# Nanobody design against an Aip3p/Bud6 N-terminal domain protein

A lone tryptophan marks this helical site, which mixes hydrophobic side chains with glutamines and arginines. The target is an Aip3p/Bud6 N-terminal domain-containing protein from Agaricineae, and the binder is a nanobody. All structures and outcomes here are computed predictions, and no binding has been measured.

Target sequence: MTSYYPTPSYSAGPRYTNHGADSSSSFKTTGPYTSASRGDVSNAVRSLLTSTQKLQDALKLWSLEQTSEADVSDVYMQIGHQFNAVIDAFAYYQIELSDLHDVPTDLRVVLENCLGEDPSPDVVHRYTPDLHRVLFKLLRGLQNRQEEWRLAASQHASRVGVH

Starting nanobody: QVQLVESGGGLVQPGGSLRLSCAASRSSIYFDAVGWYRQAPGKERESVASHRQYKSPKYADSVKGRFTISRDNAKNTVYLQMNSLKPEDTAVYYCTTKDVVSGETSWGQGTQVTVSS

The predicted pose of the binder on its target:
Amino acid sequence: MTSYYPTPSYSAGPRYTNHGADSSSSFKTTGPYTSASRGDVSNAVRSLLTSTQKLQDALKLWSLEQTSEADVSDVYMQIGHQFNAVIDAFAYYQIELSDLHDVPTDLRVVLENCLGEDPSPDVVHRYTPDLHRVLFKLLRGLQNRQEEWRLAASQHASRVGVH
Amino acid sequence: QVQLVESGGGLVQPGGSLRLSCAASRSSIYFDAVGWYRQAPGKERESVASHRQYKSPKYADSVKGRFTISRDNAKNTVYLQMNSLKPEDTAVYYCTTKDVVSGETSWGQGTQVTVSS
């Protein structure tokens, strides 16, 4: 398993909005690699799922020779970063996603096998069931945490003293 | 808070077809499930069709083979294609979605479908 917590070498300007609650216990994050919105599970999940759609769109374009393998790989790398952000957001509530550890690797294997063939719609069609299997594993794992997250988020709001 | 707006209902003769649309304020990729329910006057609301992302759709026995649920994530829209319509299909049809993170179910306002000669 590759590390899912990027080190501070990431240079893009991060989005961090951790003081929307005006908490005095807030700390400044000076690097782009810490969770920009502590515990913002909804935003992290939505960003990840958006990129999974972009990946499928990129594969379609690749199959039509309208985009490159490198473009597909770039979306995959973005998914890797966003997956780590999801892990971090859930970890804020002490919720582990250990059953999903293999998702980025499983996704990479599908993509490497698909992109290793000549581009065509038939190739993407043949690998689509495997791709969807991995993506469904991701969704099911997230769905399995819905109740736990709602409870933890409610308890956290009470502990921070938000009134 | 997801806003859902159904359209495509109306009056149609038996044997006819209609396509219902449900426009969502968010992409349907964010939903673990979408569905259609209907309610006829004086009856309980019933599930008509449901679809979990990346899985096969499911249908009520009374509509199997005649109705097809689908979604277009790029247009944030869920569809119900209704063929071979019968008078007993007359009802208000509601679109539903279930959020992937919160599990919250959202409902549209409904669209009337009337099947009569």

Numbering runs sequentially along each chain, without an antibody scheme. At the start, binder Val101 in CDR3 rests against that tryptophan, Trp149, while the neighboring backbone hydrogen-bonds to target Gln146 and Arg150. In CDR2, binder Tyr54 lies against target His132, Leu135, Phe136 and Leu139 and hydrogen-bonds to Gln56. CDR1 sits by target Arg46.

Each candidate is made from, and compared with, the best design so far, called the template. Replacements come in groups, so each outcome belongs to the whole group.

## Candidate 1

K98E with V100I gives a predicted gain and becomes the template. Both are in CDR3. Binder Val100 leans on target Leu49, whereas Ile100 reaches target Leu139, Leu142 and Gln143 and keeps the backbone bond to Gln146. The larger side chain may fill this space better. Binder position 98 only grazes the target, before and after.

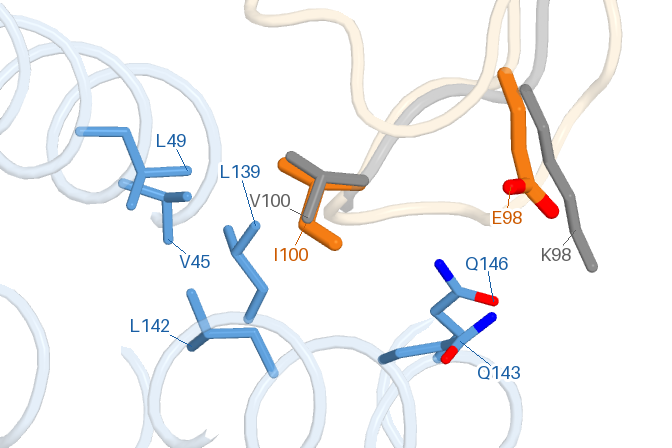
V100I and K98E, with old side chains gray, new ones orange, and target residues including Leu139, Leu142 and Gln143 blue. Only one of the repeated predictions is pictured each time, with dashes for its possible hydrogen bonds; some don't hold up in repeat predictions, and the text doesn't count them.

## Candidate 2

R52L with Q53R ranks far worse. The nanobody docks differently: in CDR2, Leu52 lacks even the arginine's faint contact with target Gln143, and position 53 moves from target Leu139 to Phe136. With the pose changed, these local contacts explain little.

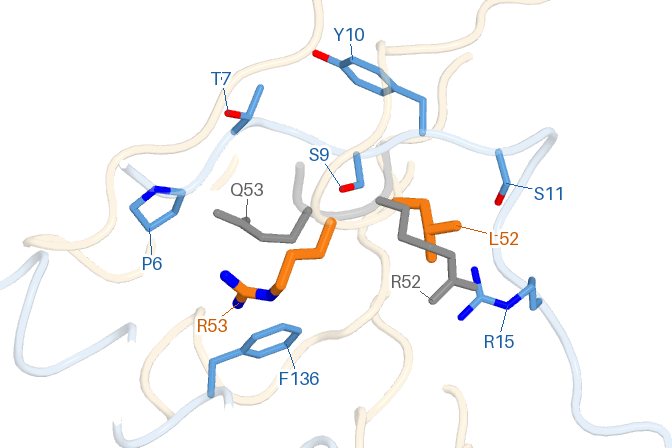
Q53R and R52L near target Tyr10, Arg15 and Phe136, with the old binder overlaid on the new pose.

## Candidate 3

A33I, K55G and K58E bring a large predicted loss. Ile33 in CDR1 gains contact with target Gln143, but Gly55 in CDR2 gives up most of the lysine's packing against target Phe136. Binder position 58 stays off the interface. CDR3 also loses contacts with target Val41 and Trp149, which may contribute.

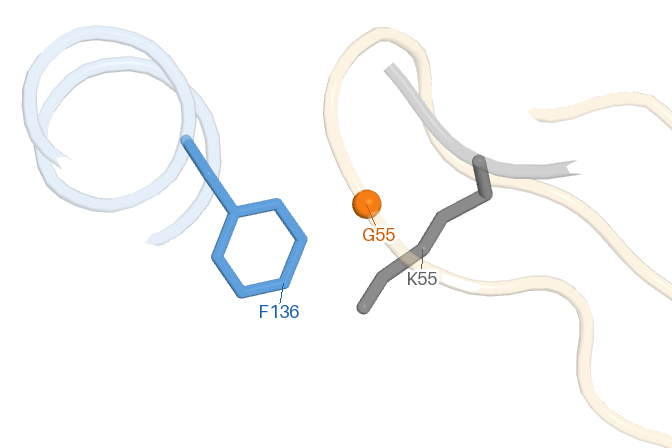
K55G beside target Phe136.

## Candidate 4

S28Y, R52Q and E98H rank worse. The pose shifts, and binder Tyr28 loses the serine's packing and backbone hydrogen bond with target Arg46. Binder Gln52 meets target Phe136, while binder His98 remains peripheral. New CDR1 hydrogen bonds to target Thr50 and Gln143 apparently fail to offset reduced CDR3 packing.

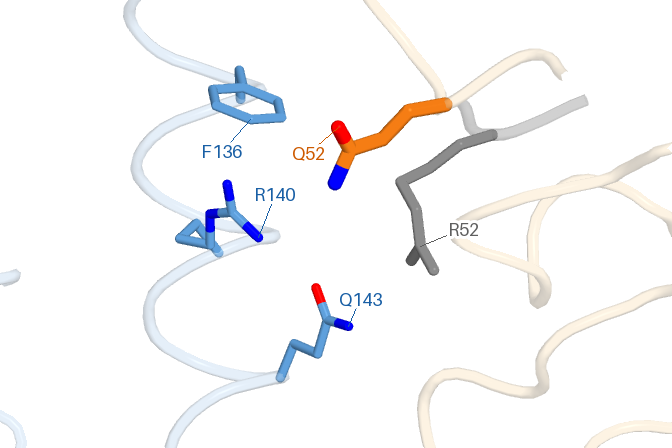
R52Q with target Phe136, Arg140 and Gln143.

## Candidate 5

S28L and I29N are predicted to destabilize the complex severely. In the template, CDR1 residue Ser28 hydrogen-bonds through its backbone to target Arg46, which binder Ile29 just brushes. The candidate has no reliable pose, so disruption of this contact is only a possibility.

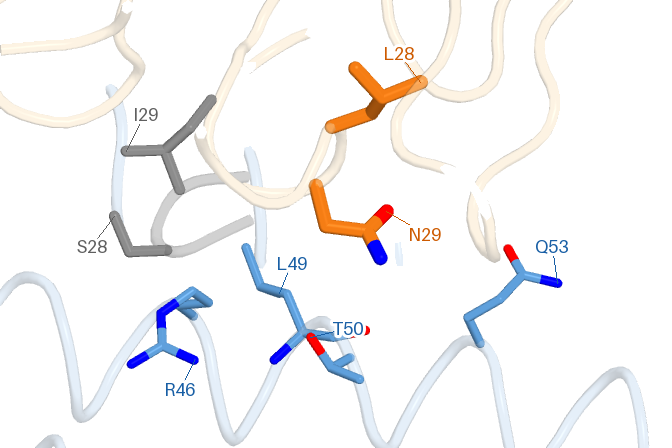
I29N and S28L overlaid on the template's pose, near target Arg46, Leu49 and Thr50.

## Candidate 6

Y30P plus Y54K is predicted to be highly damaging. The nanobody cannot be placed with confidence. Proline removes binder Tyr30's ring from target Leu49 and may distort CDR1, while lysine would bring a charge into the largely hydrophobic patch that holds binder Tyr54.

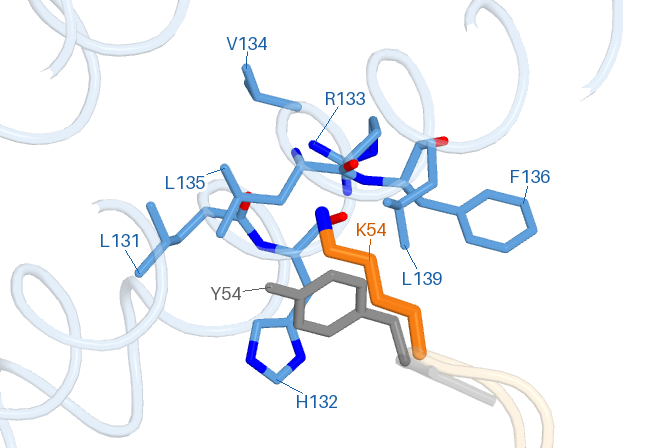
Y54K overlaid on the template's pose, among target His132, Leu135, Phe136 and Leu139.

## Candidate 7

R52E, Y54V and V101Y are predicted to diminish binding sharply. No trustworthy pose emerges. Valine lacks both the ring and the hydroxyl that binder Tyr54 uses, and tyrosine may be too bulky for binder Val101's place among target Val41, Val45 and Trp149.

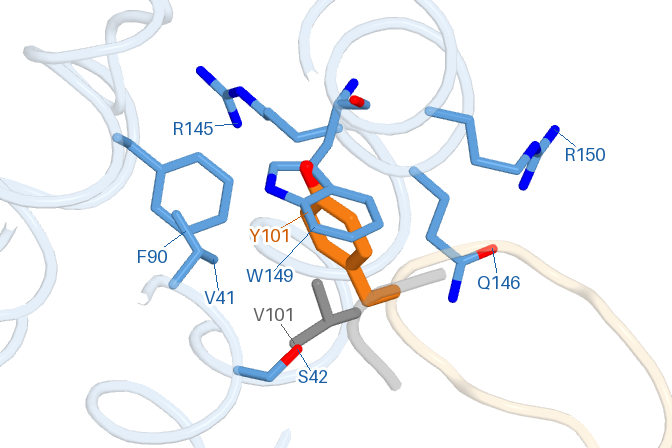
V101Y overlaid on the template's pose, near target Val41, Trp149 and Arg150.

## Candidate 8

A large predicted loss follows R52E, I100D and S102F. The pose is uncertain. Binder Asp100 would put a charge beside target Leu139 and Leu142, which is probably costly, and binder Phe102 may crowd target Trp149 where serine fits.

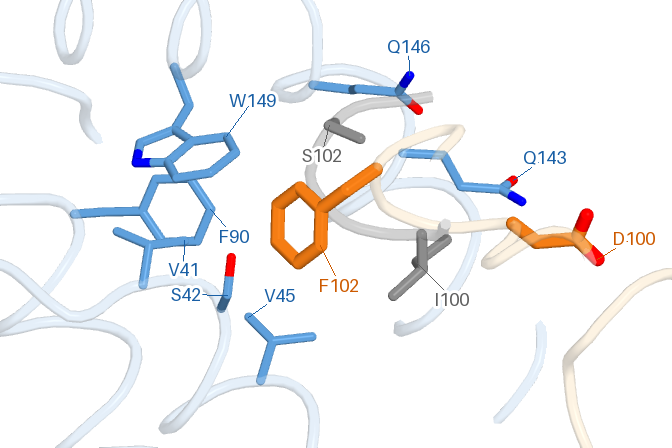
S102F and I100D with target Val45, Gln143, Gln146 and Trp149.

## Candidate 9

With I100N and S102T, the design ranks far worse. CDR3 leaves its site for another surface, where binder Asn100 hydrogen-bonds to target Asn84 and binder Thr102 touches target Met77. A polar amide plausibly suits the leucines around the original position less well than isoleucine does.

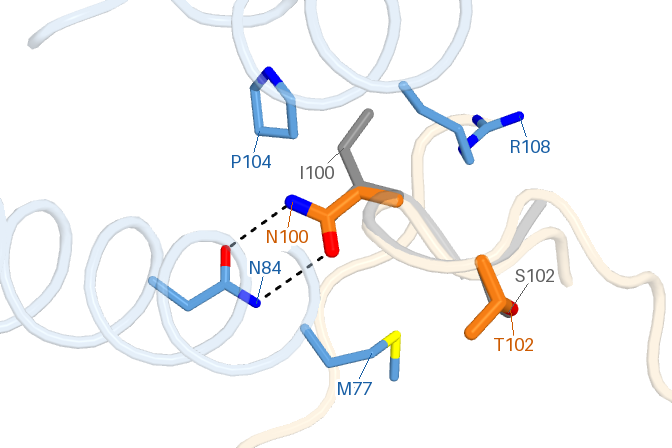
I100N and S102T near target Met77 and Asn84, with the old binder overlaid on the new pose.

## Candidate 10

R52A, Y54S and I100A are predicted to destabilize the complex greatly. The docking is unresolved. Binder Tyr54 and Ile100 both press against target Leu139 in the template, so shrinking them probably strips hydrophobic contact from two loops at once.

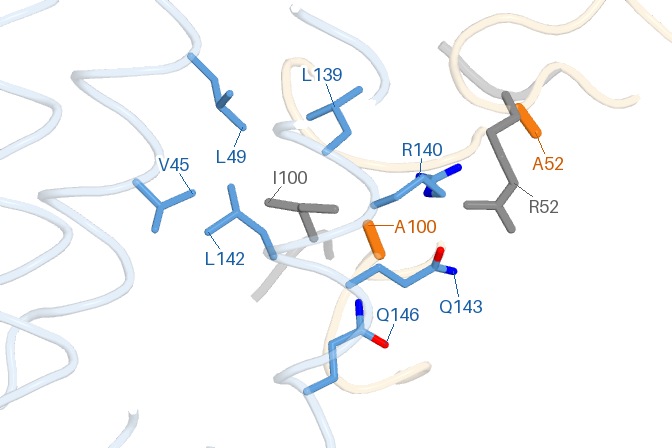
I100A and R52A overlaid on the template's pose, near target Leu139, Leu142 and Gln143.

## Candidate 11

I29N, R52L and K58E are predicted to boost binding, and all three enter the template. Where binder Arg52 only skims target Gln143, Leu52 lies against target Phe136, Leu139 and Gln143, plausibly a better match for this mostly nonpolar surface. Binder Asn29 makes only faint contacts and Glu58 no steady ones, while binder Glu98 gains a hydrogen bond to target Gln143. Each replacement has already appeared in a losing candidate, so the combination evidently matters.

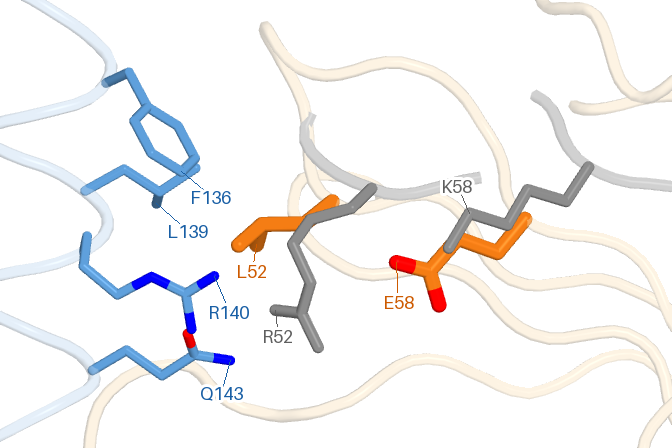
R52L and K58E with target Phe136, Leu139, Arg140 and Gln143.

## Candidate 12

Y30E, L52H and S102E rank far worse than the new template. Binder Glu30 forms a salt bridge with target Arg46 in place of the tyrosine's hydrogen bond, and binder Glu102 keeps the serine's contacts. However, His52 loses all the leucine's packing, and binder Glu98 loses its hydrogen bonds to target Gln143 and Gln146. These losses seem to outweigh the charge pair.

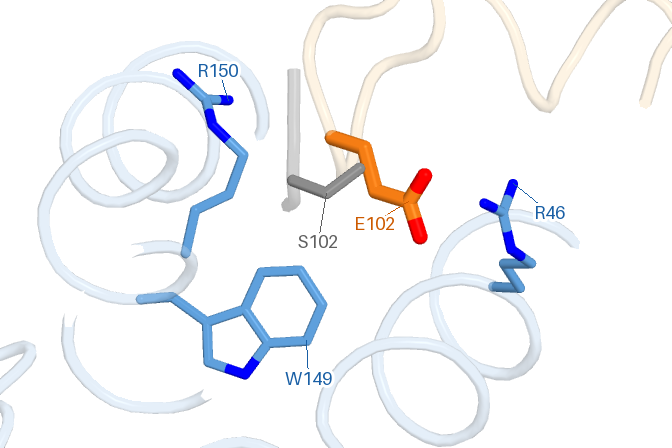
S102E with target Arg46, Trp149 and Arg150.

## Candidate 13

Y30F, Y54S and V101P are predicted to be very damaging. There is no dependable pose to inspect. Serine cannot cover the patch beneath binder Tyr54, proline may bend CDR3 near target Trp149, and binder Phe30 lacks a hydroxyl to offer target Arg46.

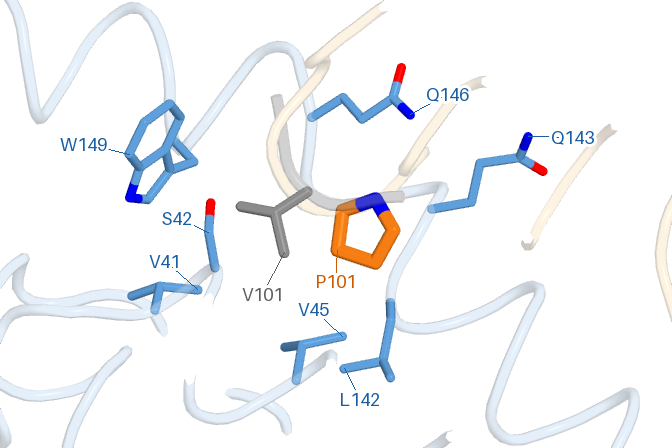
V101P overlaid on the template's pose, near target Val41, Val45 and Trp149.

## Candidate 14

For Y30L, L52V and G103A, the predicted loss is large. Binder Leu30 gives up the tyrosine's hold on target Arg46, and binder Ala103 stays as marginal as glycine. Binder Val52, although hydrophobic, appears too short to reach target Phe136 and Leu139. Both hydrogen bonds from binder Glu98 also disappear.

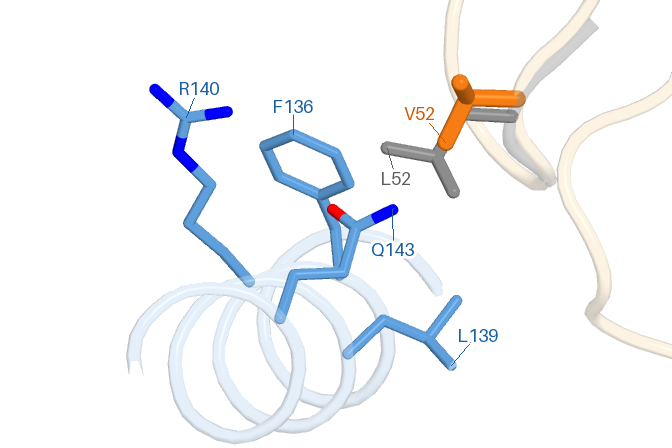
L52V with target Phe136, Leu139, Arg140 and Gln143.

## Candidate 15

A33I, Q53R and K55G are predicted to stabilize the complex, and this candidate becomes the template. Binder Ile33 adds packing against target Gln143, and binder Arg53 turns a faint contact with target Gln53 into a hydrogen bond. Binder Gly55 sacrifices packing against target Phe136 but removes a positive charge near target Arg140, which binder Leu52 now touches. A33I and K55G also occur in candidate 3, so their value may depend on having Leu52 or Arg53 in the binder.

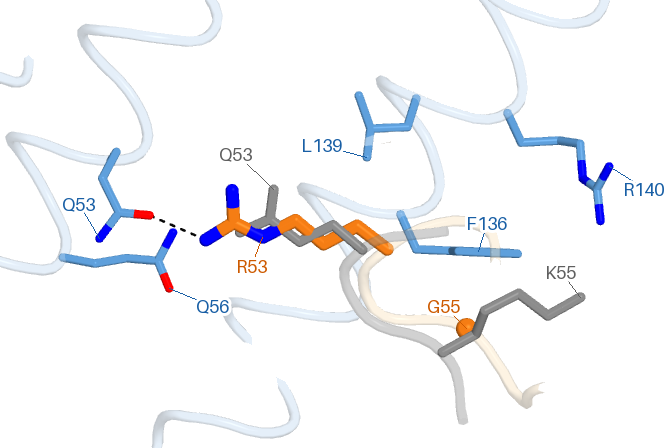
Q53R and K55G with target Gln53, Phe136 and Arg140.

## Candidate 16

R53H, I100T and V101L are predicted to diminish binding greatly. No pose is well supported. Binder His53 may fall short of target Gln53, threonine offers target Leu139 less nonpolar surface than isoleucine, and leucine may fit poorly in the valine's niche by target Trp149.

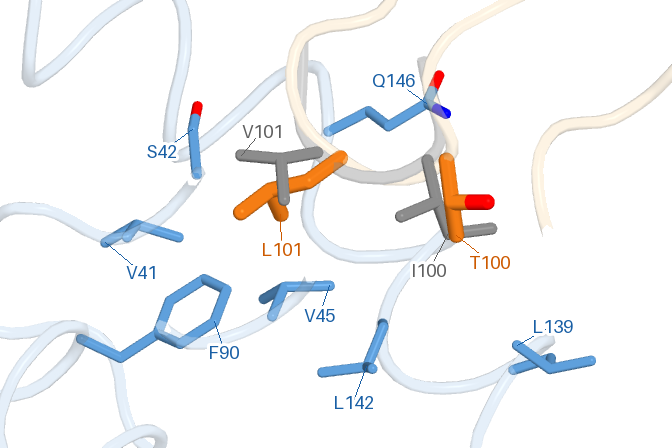
V101L and I100T with target Val41, Val45, Leu139 and Leu142.

## Candidate 17

L52S with G55Y ranks far worse. Binder Tyr55 gains a hydrogen bond to target Thr52 and packing against Leu135, Phe136 and Leu139, while binder Ser52 retains little contact. The pose shifts, breaking the bonds from binder Arg53 and Tyr54 to target Gln53 and Gln56. The new ring may compete for the patch that Tyr54 occupies.

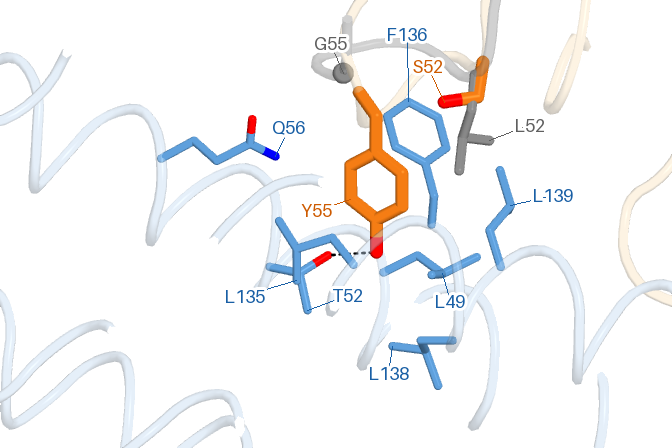
G55Y and L52S near target Thr52, Leu135, Phe136 and Leu139, with the old binder overlaid on the new pose.

## Candidate 18

Y54W and G55I produce a large predicted loss. Binder Trp54 covers the same patch as tyrosine but lacks its hydrogen bond to target Gln56. Binder Ile55 gains packing against target Phe136, yet binder Ile33 and Leu52 lose contact with target Gln143 and Arg140, respectively. Extra bulk seems a poor substitute for these interactions.

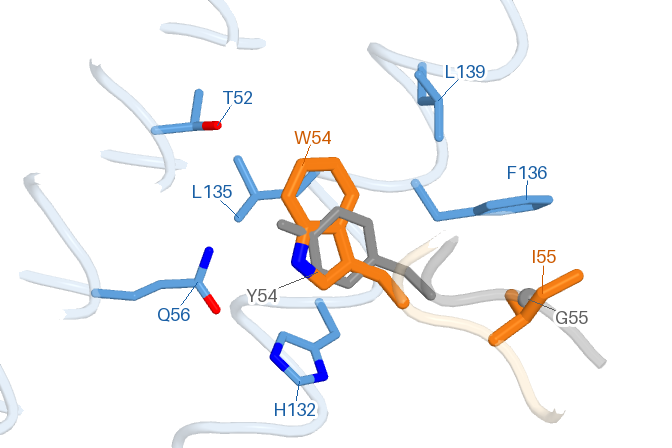
Y54W and G55I with target Gln56, His132, Leu135, Phe136 and Leu139.

## The resulting design

Candidate 15 is the best overall, ranking far better than the start, with a confidently predicted interface. It carries I29N, A33I, R52L, Q53R, K55G, K58E, K98E and V100I.

Final sequence: QVQLVESGGGLVQPGGSLRLSCAASRSSNYFDIVGWYRQAPGKERESVASHLRYGSPEYADSVKGRFTISRDNAKNTVYLQMNSLKPEDTAVYYCTTEDIVSGETSWGQGTQVTVSS

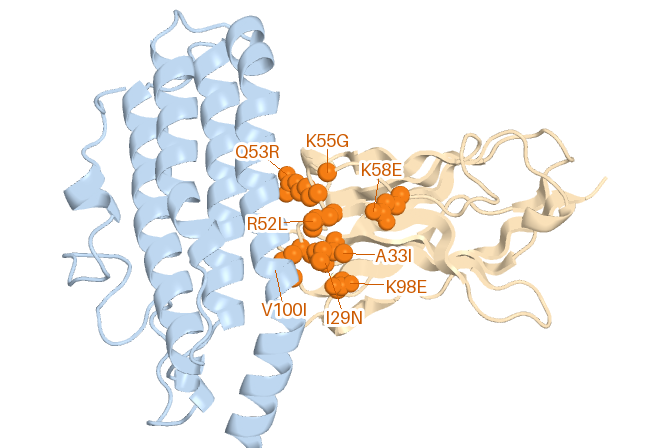
The whole final complex, with the target pale blue, the binder pale orange and the side chains that differ from the start as orange spheres.

## What the target wants from a binder

The predictions favor two hydrophobic anchors edged with hydrogen bonds. In CDR2, Leu52 and Tyr54 cover target Phe136 and Leu139, with the tyrosine also bonding to target Gln56. Alongside them, the favored binder has a long hydrogen-bond donor at 53, glycine at 55 and isoleucine at 33. In CDR3, Ile100 meets target Leu139 and Gln143, and compact Val101 fits among target Val41, Val45 and Trp149. A small binder Ser102 and backbone bonds to target Gln146 and Arg150 complete this anchor.

The predictions disfavor combinations that replace binder Tyr54, Val101 or Ser102, make position 100 polar or very small, exchange Leu52 for a shorter or polar residue, or put a bulky hydrophobic side chain at 55. No replacement is tested alone, so these preferences are inferences. Across the candidates, a new salt bridge or extra packing does not make up for disturbing either anchor.